# Minibinder edits against a bacterial CDGSH iron-binding zinc finger protein

This site posed a problem of mixed chemistry: aromatic side chains lay among polar loops and charges of both signs, so a binder had to cover nonpolar surface while satisfying the polar groups beside it. The target was a bacterial iron-binding zinc finger CDGSH type domain-containing protein, and the binder was an 84-residue helical minibinder. All structures and effects came from computing and comparing predicted interfaces, and none was measured.

Target sequence: MNPVIANNKPCKVTLEKSKEYFFCVCGKSGNQPFCDGSHAGTGLKPKLFTPEKTGSFYLCQCKQSANIPYCDGTHKQFTDAMIGEEGPAIQKGNDEAPDEKTSE

Starting binder: QSLSERYIMRLMRLDMRWVRLARRLLKKHGDSSEVREFVTETANWIEEIDYEELFEEGTSIKELMKMIKKMKKILKKLRKMLNQ

The starting binder met the target with helices 1 and 2. Each mutant was made from the best design so far, called the template. Residues belong to the binder unless labelled as the target's.

Mutant 1. As for K27F/A43E, the binder ended up with worse predicted binding. K27 in helix 1 had only grazed target G93, as A43 in helix 2 had target C71. The mutant could not be placed reliably, but glutamate may have been too large or too close to target D72.

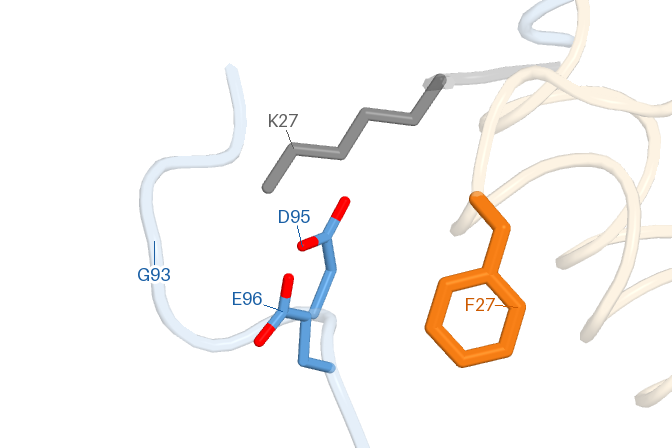
K27F overlaid on the template's pose near target G93, D95 and E96, with the old side chain gray, the new one orange and target residues blue. Each close-up shows one of several predicted models, with close polar atoms joined by dashes; some don't hold up in repeat predictions, and the text doesn't count them.

Mutant 2. In the R10N/L26Y/E47I mutant, the modelled interaction was weakened. R10 had been peripheral, but L26 had rested on target A66, N67 and D72, and E47 on target P10, Y58, C71 and H75. The new pose was uncertain. One plausible cost was the hydrogen bond from E47 to target H75, which isoleucine could not supply.

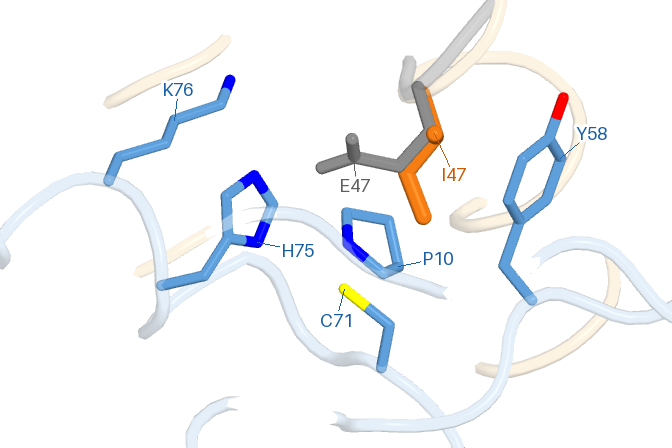
E47I beside target P10, Y58, C71 and H75.

Mutant 3. R23N/L26M was expected to weaken the complex. From helix 1, R23 had formed a salt bridge with target D72 and hydrogen bonds with target T74 and the backbone of target Q64. Asparagine was probably too short to span these partners, although no dependable structure emerged and L26M may have contributed.

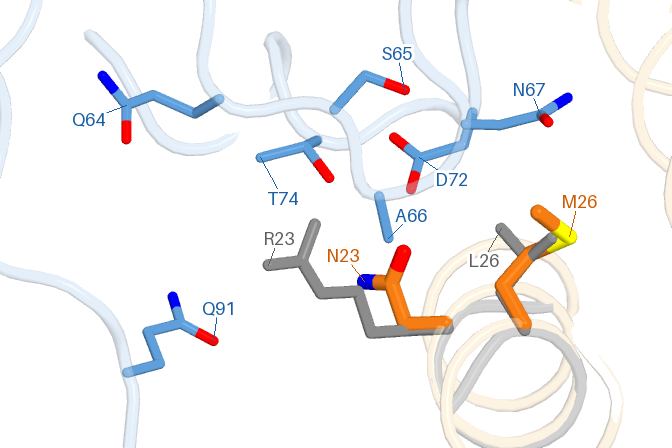
R23N/L26M overlaid on the template's pose near target Q64, A66, N67, D72 and T74.

Mutant 4. The binder was modified through D15Y/A43M, and its predicted affinity fell. Tyrosine removed the charge that had paired D15 with target K76, while methionine added bulk near target C71. Either could have hurt, and the new contacts remained unresolved.

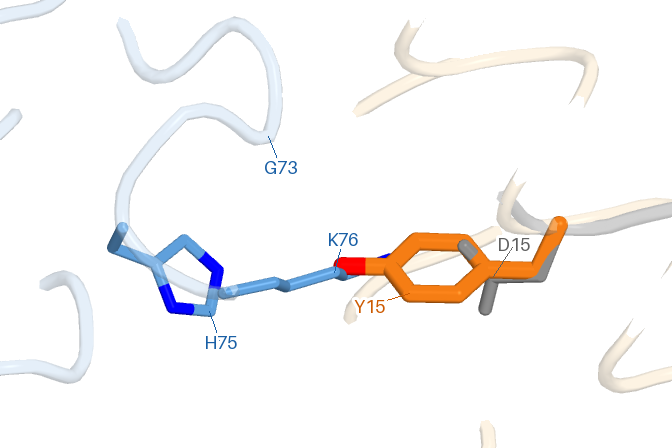
D15Y overlaid on the template's pose near target G73, H75 and K76.

Mutant 5. Predicted binding after W18R/T40Q: improved. W18 had leaned on target D72, whereas R18 hydrogen-bonded to its backbone, despite the nearby positive charge of target K76. Q40 still lay against target F57 and Y70 but lacked threonine's hydrogen bond to target N67. Elsewhere, M16 reached target K76 and K27 paired with target E96. A flexible donor may have suited this loop better than an indole, though neither edit was tested alone. This became the template.

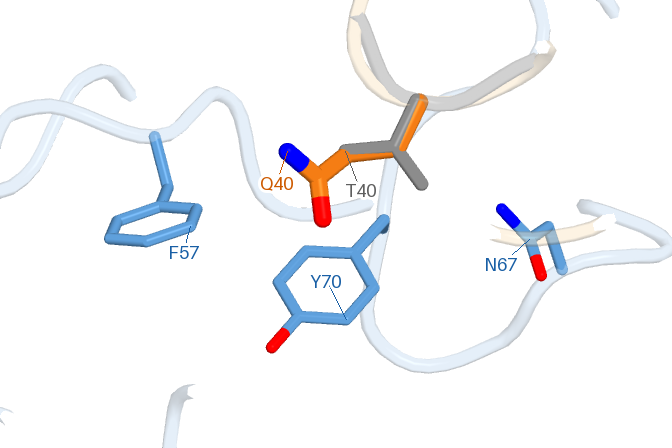
T40Q beside target F57, N67 and Y70.

Mutant 6. Set against the template, R23S/E41Q/R79Q was predicted to bind more weakly. S23 kept none of the R23 network, which by then included salt bridges to target D72 and D95. E41 and R79 had made only glancing contacts, so the shortening at position 23 was the likeliest cause.

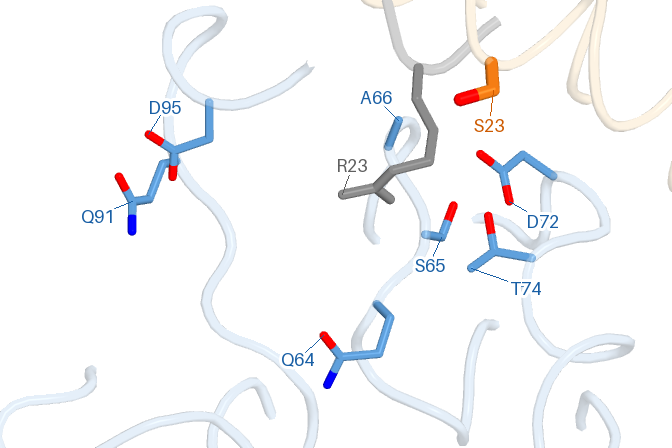
R23S beside target Q64, D72, T74 and D95.

Mutant 7. As for R36L/A43N, predicted binding ended up far worse. R36 in helix 2 had hydrogen-bonded to target N67 and the backbone of target I68, and A43 had sat against target D72. No reliable pose was found. Leucine's lack of side-chain donors and crowding by asparagine were both possible reasons.

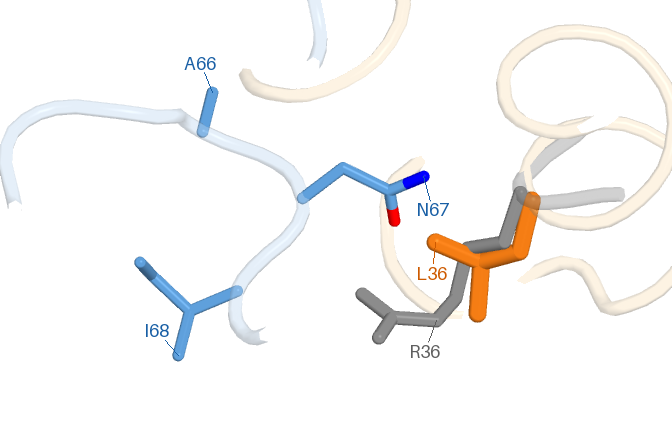
R36L overlaid on the template's pose near target A66, N67 and I68.

Mutant 8. In the R36H/E48R mutant, the computed interaction was greatly weakened. Histidine lacked arginine's reach toward target N67 and I68. E48 had formed a salt bridge with target K12 and a hydrogen bond with target Y58, so reversing its charge may have brought repulsion. The new geometry was too uncertain to confirm this.

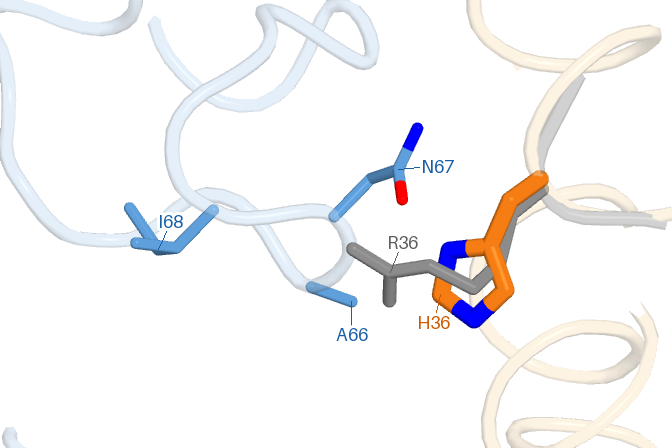
R36H beside target A66, N67 and I68.

Mutant 9. V19T/E47Q was expected to weaken the complex severely. Both edits roughly preserved shape, yet the binder had no clear placement. Threonine put a hydroxyl where V19 had covered target G73, and glutamine neutralised the acid bonded to target H75. Polarity or charge therefore seemed important at one or both positions.

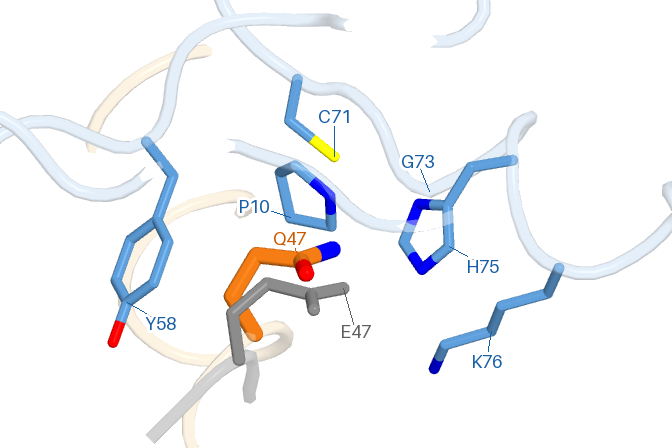
E47Q beside target P10, Y58, C71 and H75.

Mutant 10. Through L26V/N44Q, the binder's predicted affinity rose. The smaller V26 still touched target A66 and N67. Q44 stayed against target Y58 but hydrogen-bonded to the backbone of target S56, where N44 had used that of target Y58. V39 shifted from target D72 to N67, and the recent M16 and K27 contacts disappeared. The longer amide may have fitted the strand better, but its share was not isolated. Both edits were carried forward.

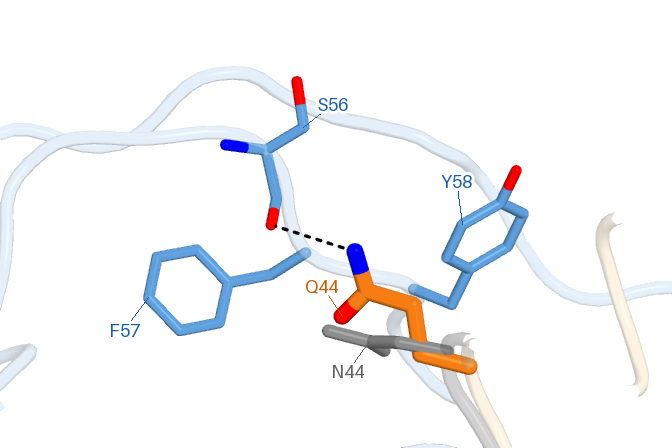
N44Q beside target S56, F57 and Y58.

Mutant 11. Predicted binding after R36Q/Q44R/E48Q: sharply reduced. Three helix 2 contacts were altered together: R36 with target N67 and I68, Q44 with target S56 and Y58, and E48 with target Y58. Without a trustworthy pose, the loss could not be divided among them.

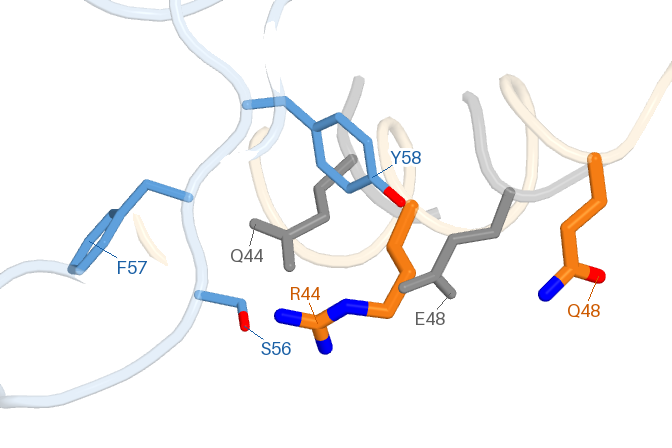
Q44R/E48Q beside target S56, F57 and Y58.

Mutant 12. Compared with the template, R10K/D15E/L21K was modelled as binding far more weakly. Only D15 had held a steady contact, its salt bridge to target K76. The longer glutamate may have misaligned that pair, or K21 may have disturbed the binder's own packing. With the pose unresolved, contacts did not explain so large a drop.

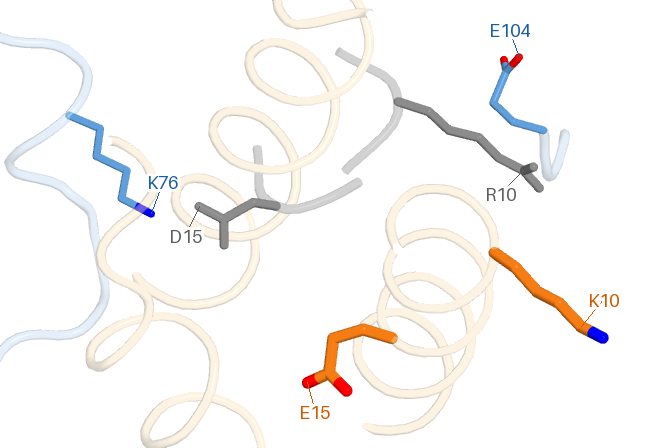
R10K/D15E overlaid on the template's pose near target K76 and E104.

Mutant 13. As for K27H/I46A/L82I, the binder ended up with better predicted binding. H27 hydrogen-bonded to target D95, which K27 had only brushed. Position 46 remained marginal and position 82 made no lasting contact. E48 regained its salt bridge to target K12, while R18 lost its bond to target D72. The histidine bond was a plausible contributor, though indirect effects were possible. All three edits entered the template.

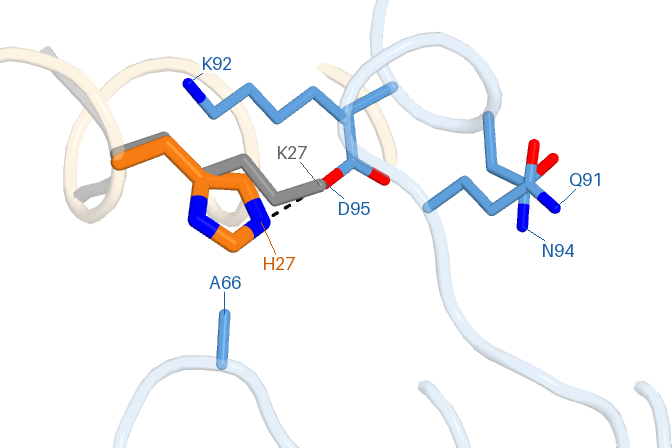
K27H beside target A66, N94 and D95.

Mutant 14. In the A22S/E37D/K70R mutant, the predicted interaction was about the same. D37, like E37, sat near the similarly charged target E52, so any repulsion presumably persisted. Positions 22 and 70 had no stable target partner before or after. The template was retained.

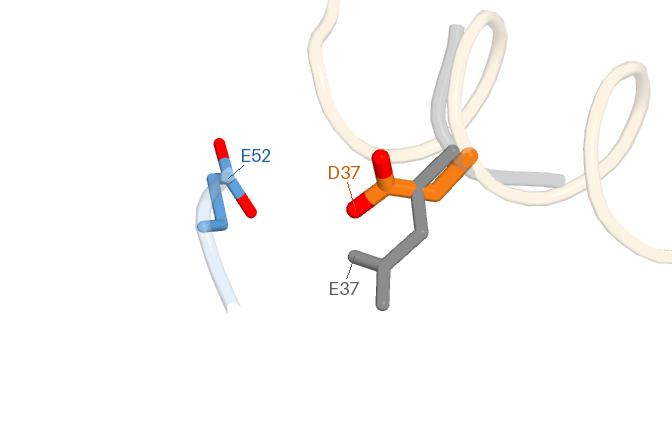
E37D beside target E52.

Mutant 15. Y7L/F55M/K77Q was expected to leave the complex essentially unchanged. These positions, in helices 1, 3 and 4, engaged the target steadily in neither design, which probably explained the tolerance. The edits were not kept.

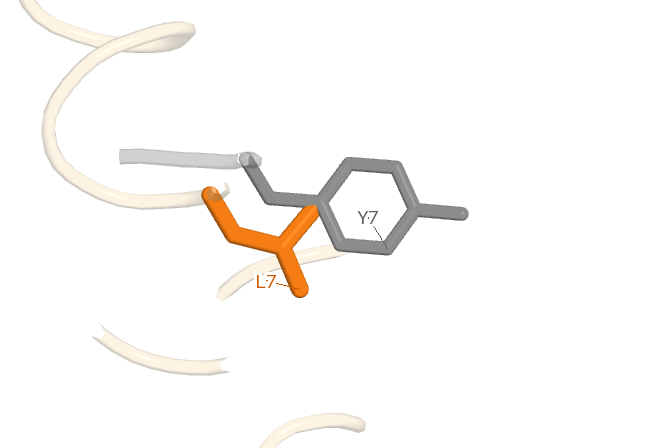
Y7L, with no target residue near enough to be drawn.

Mutant 16. With Q40T/M67K, predicted affinity held roughly steady. The restored threonine regained its hydrogen bond to target N67 and stayed against target Y70, while Q44 took over contact with target F57. Position 67 remained off the interface. This hinted that W18R had mattered more in mutant 5, although the background differed. The template stood.

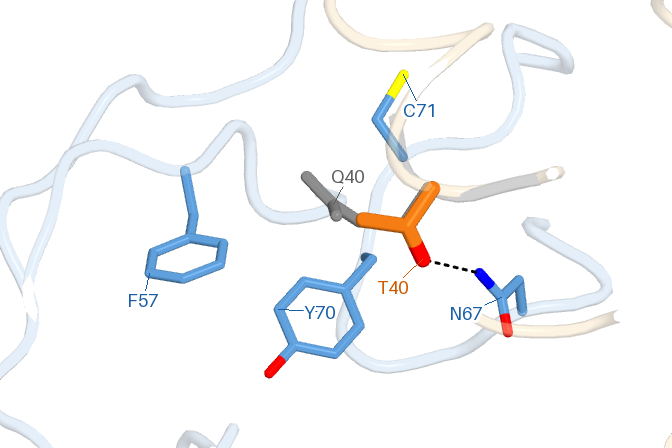
Q40T beside target F57, N67 and Y70.

Mutant 17. Predicted binding after K72P/K76R: about unchanged. In helix 4, binder K72 had rested on target E104, which P72 and R76 only skimmed. That terminal contact appeared to be worth little, and proline's tendency to break helices carried no evident cost. Neither edit was adopted.

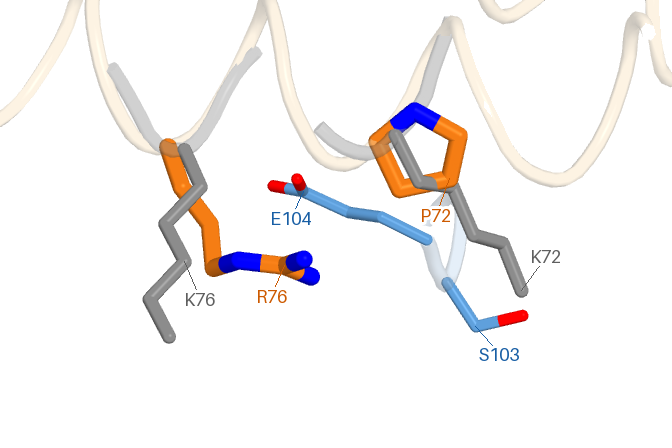
K72P/K76R beside target S103 and E104.

Mutant 18. K69R/K72P and the template were predicted to bind about equally. Position 69 had no regular partner in either design, and P72 no longer held target E104, again suggesting a dispensable contact. R18 recovered its backbone bond to target D72, as in mutants 14, 16 and 17, without evident benefit. The template stayed.

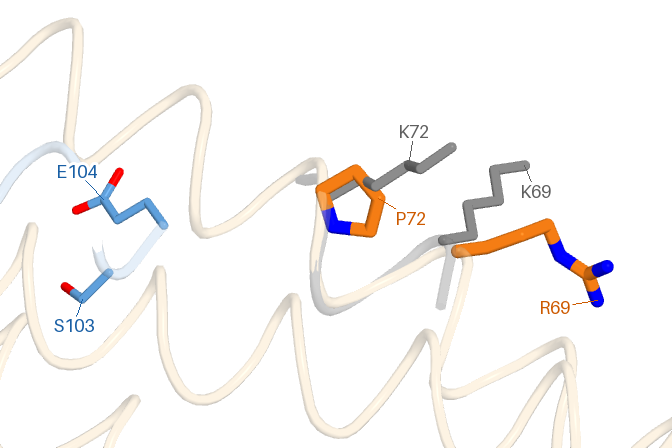
K69R/K72P beside target S103 and E104.

Mutant 19. As for V19T/A43S/K77R, the binder ended up with far worse predicted binding. V19 and A43 had offered nonpolar surfaces to target G73 and D72 respectively, while K77 had no steady partner. No dependable pose emerged, but burying unpaired hydroxyls may have been costly. Both mutants containing V19T fared badly, though neither isolated it.

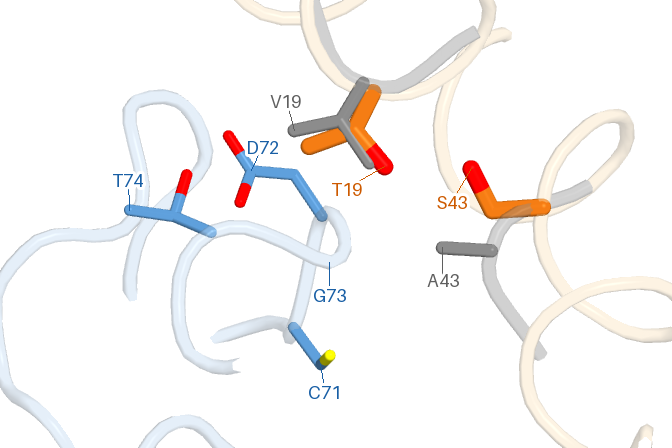
V19T/A43S overlaid on the template's pose near target C71, D72, G73 and T74.

The best design overall was mutant 13, which carried W18R/L26V/K27H/T40Q/N44Q/I46A/L82I. It was predicted to bind far better than the start, through a confidently modelled interface.

Final binder: QSLSERYIMRLMRLDMRRVRLARRLVHKHGDSSEVREFVQETAQWAEEIDYEELFEEGTSIKELMKMIKKMKKILKKLRKMINQ

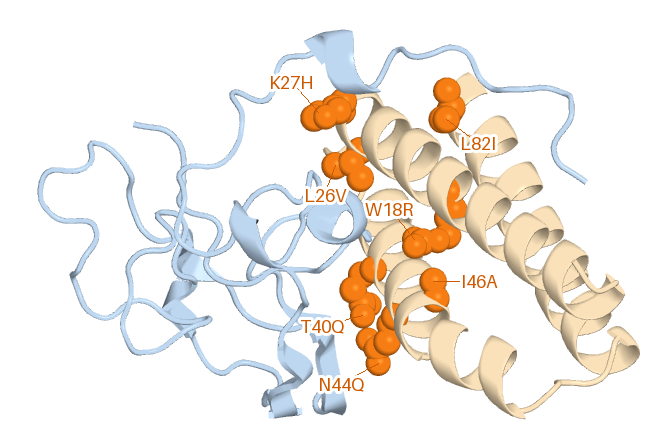
The final complex, with the target pale blue, the binder pale orange and side chains that differ from the start as orange spheres.

Overall, the predictions favored long polar side chains on helices 1 and 2, with small nonpolar ones between them, although grouped edits left each preference an inference. The apparent anchors were arginine at 23 for target D72 and D95, arginine at 36 for target N67 and I68, aspartate at 15 for target K76, and glutamates at 47 and 48 for target H75, Y58 and K12. Valine at 19 and alanine at 43 suited the close approach to target G73 and D72. R18, V26, H27 and Q44 accompanied predicted gains, position 40 accepted glutamine or threonine, and several helix 4 positions tolerated change. The predictions disfavored shortening the anchoring arginines, removing or reversing the anchoring negative charges, adding polarity at 19, and adding bulk or polarity at 43.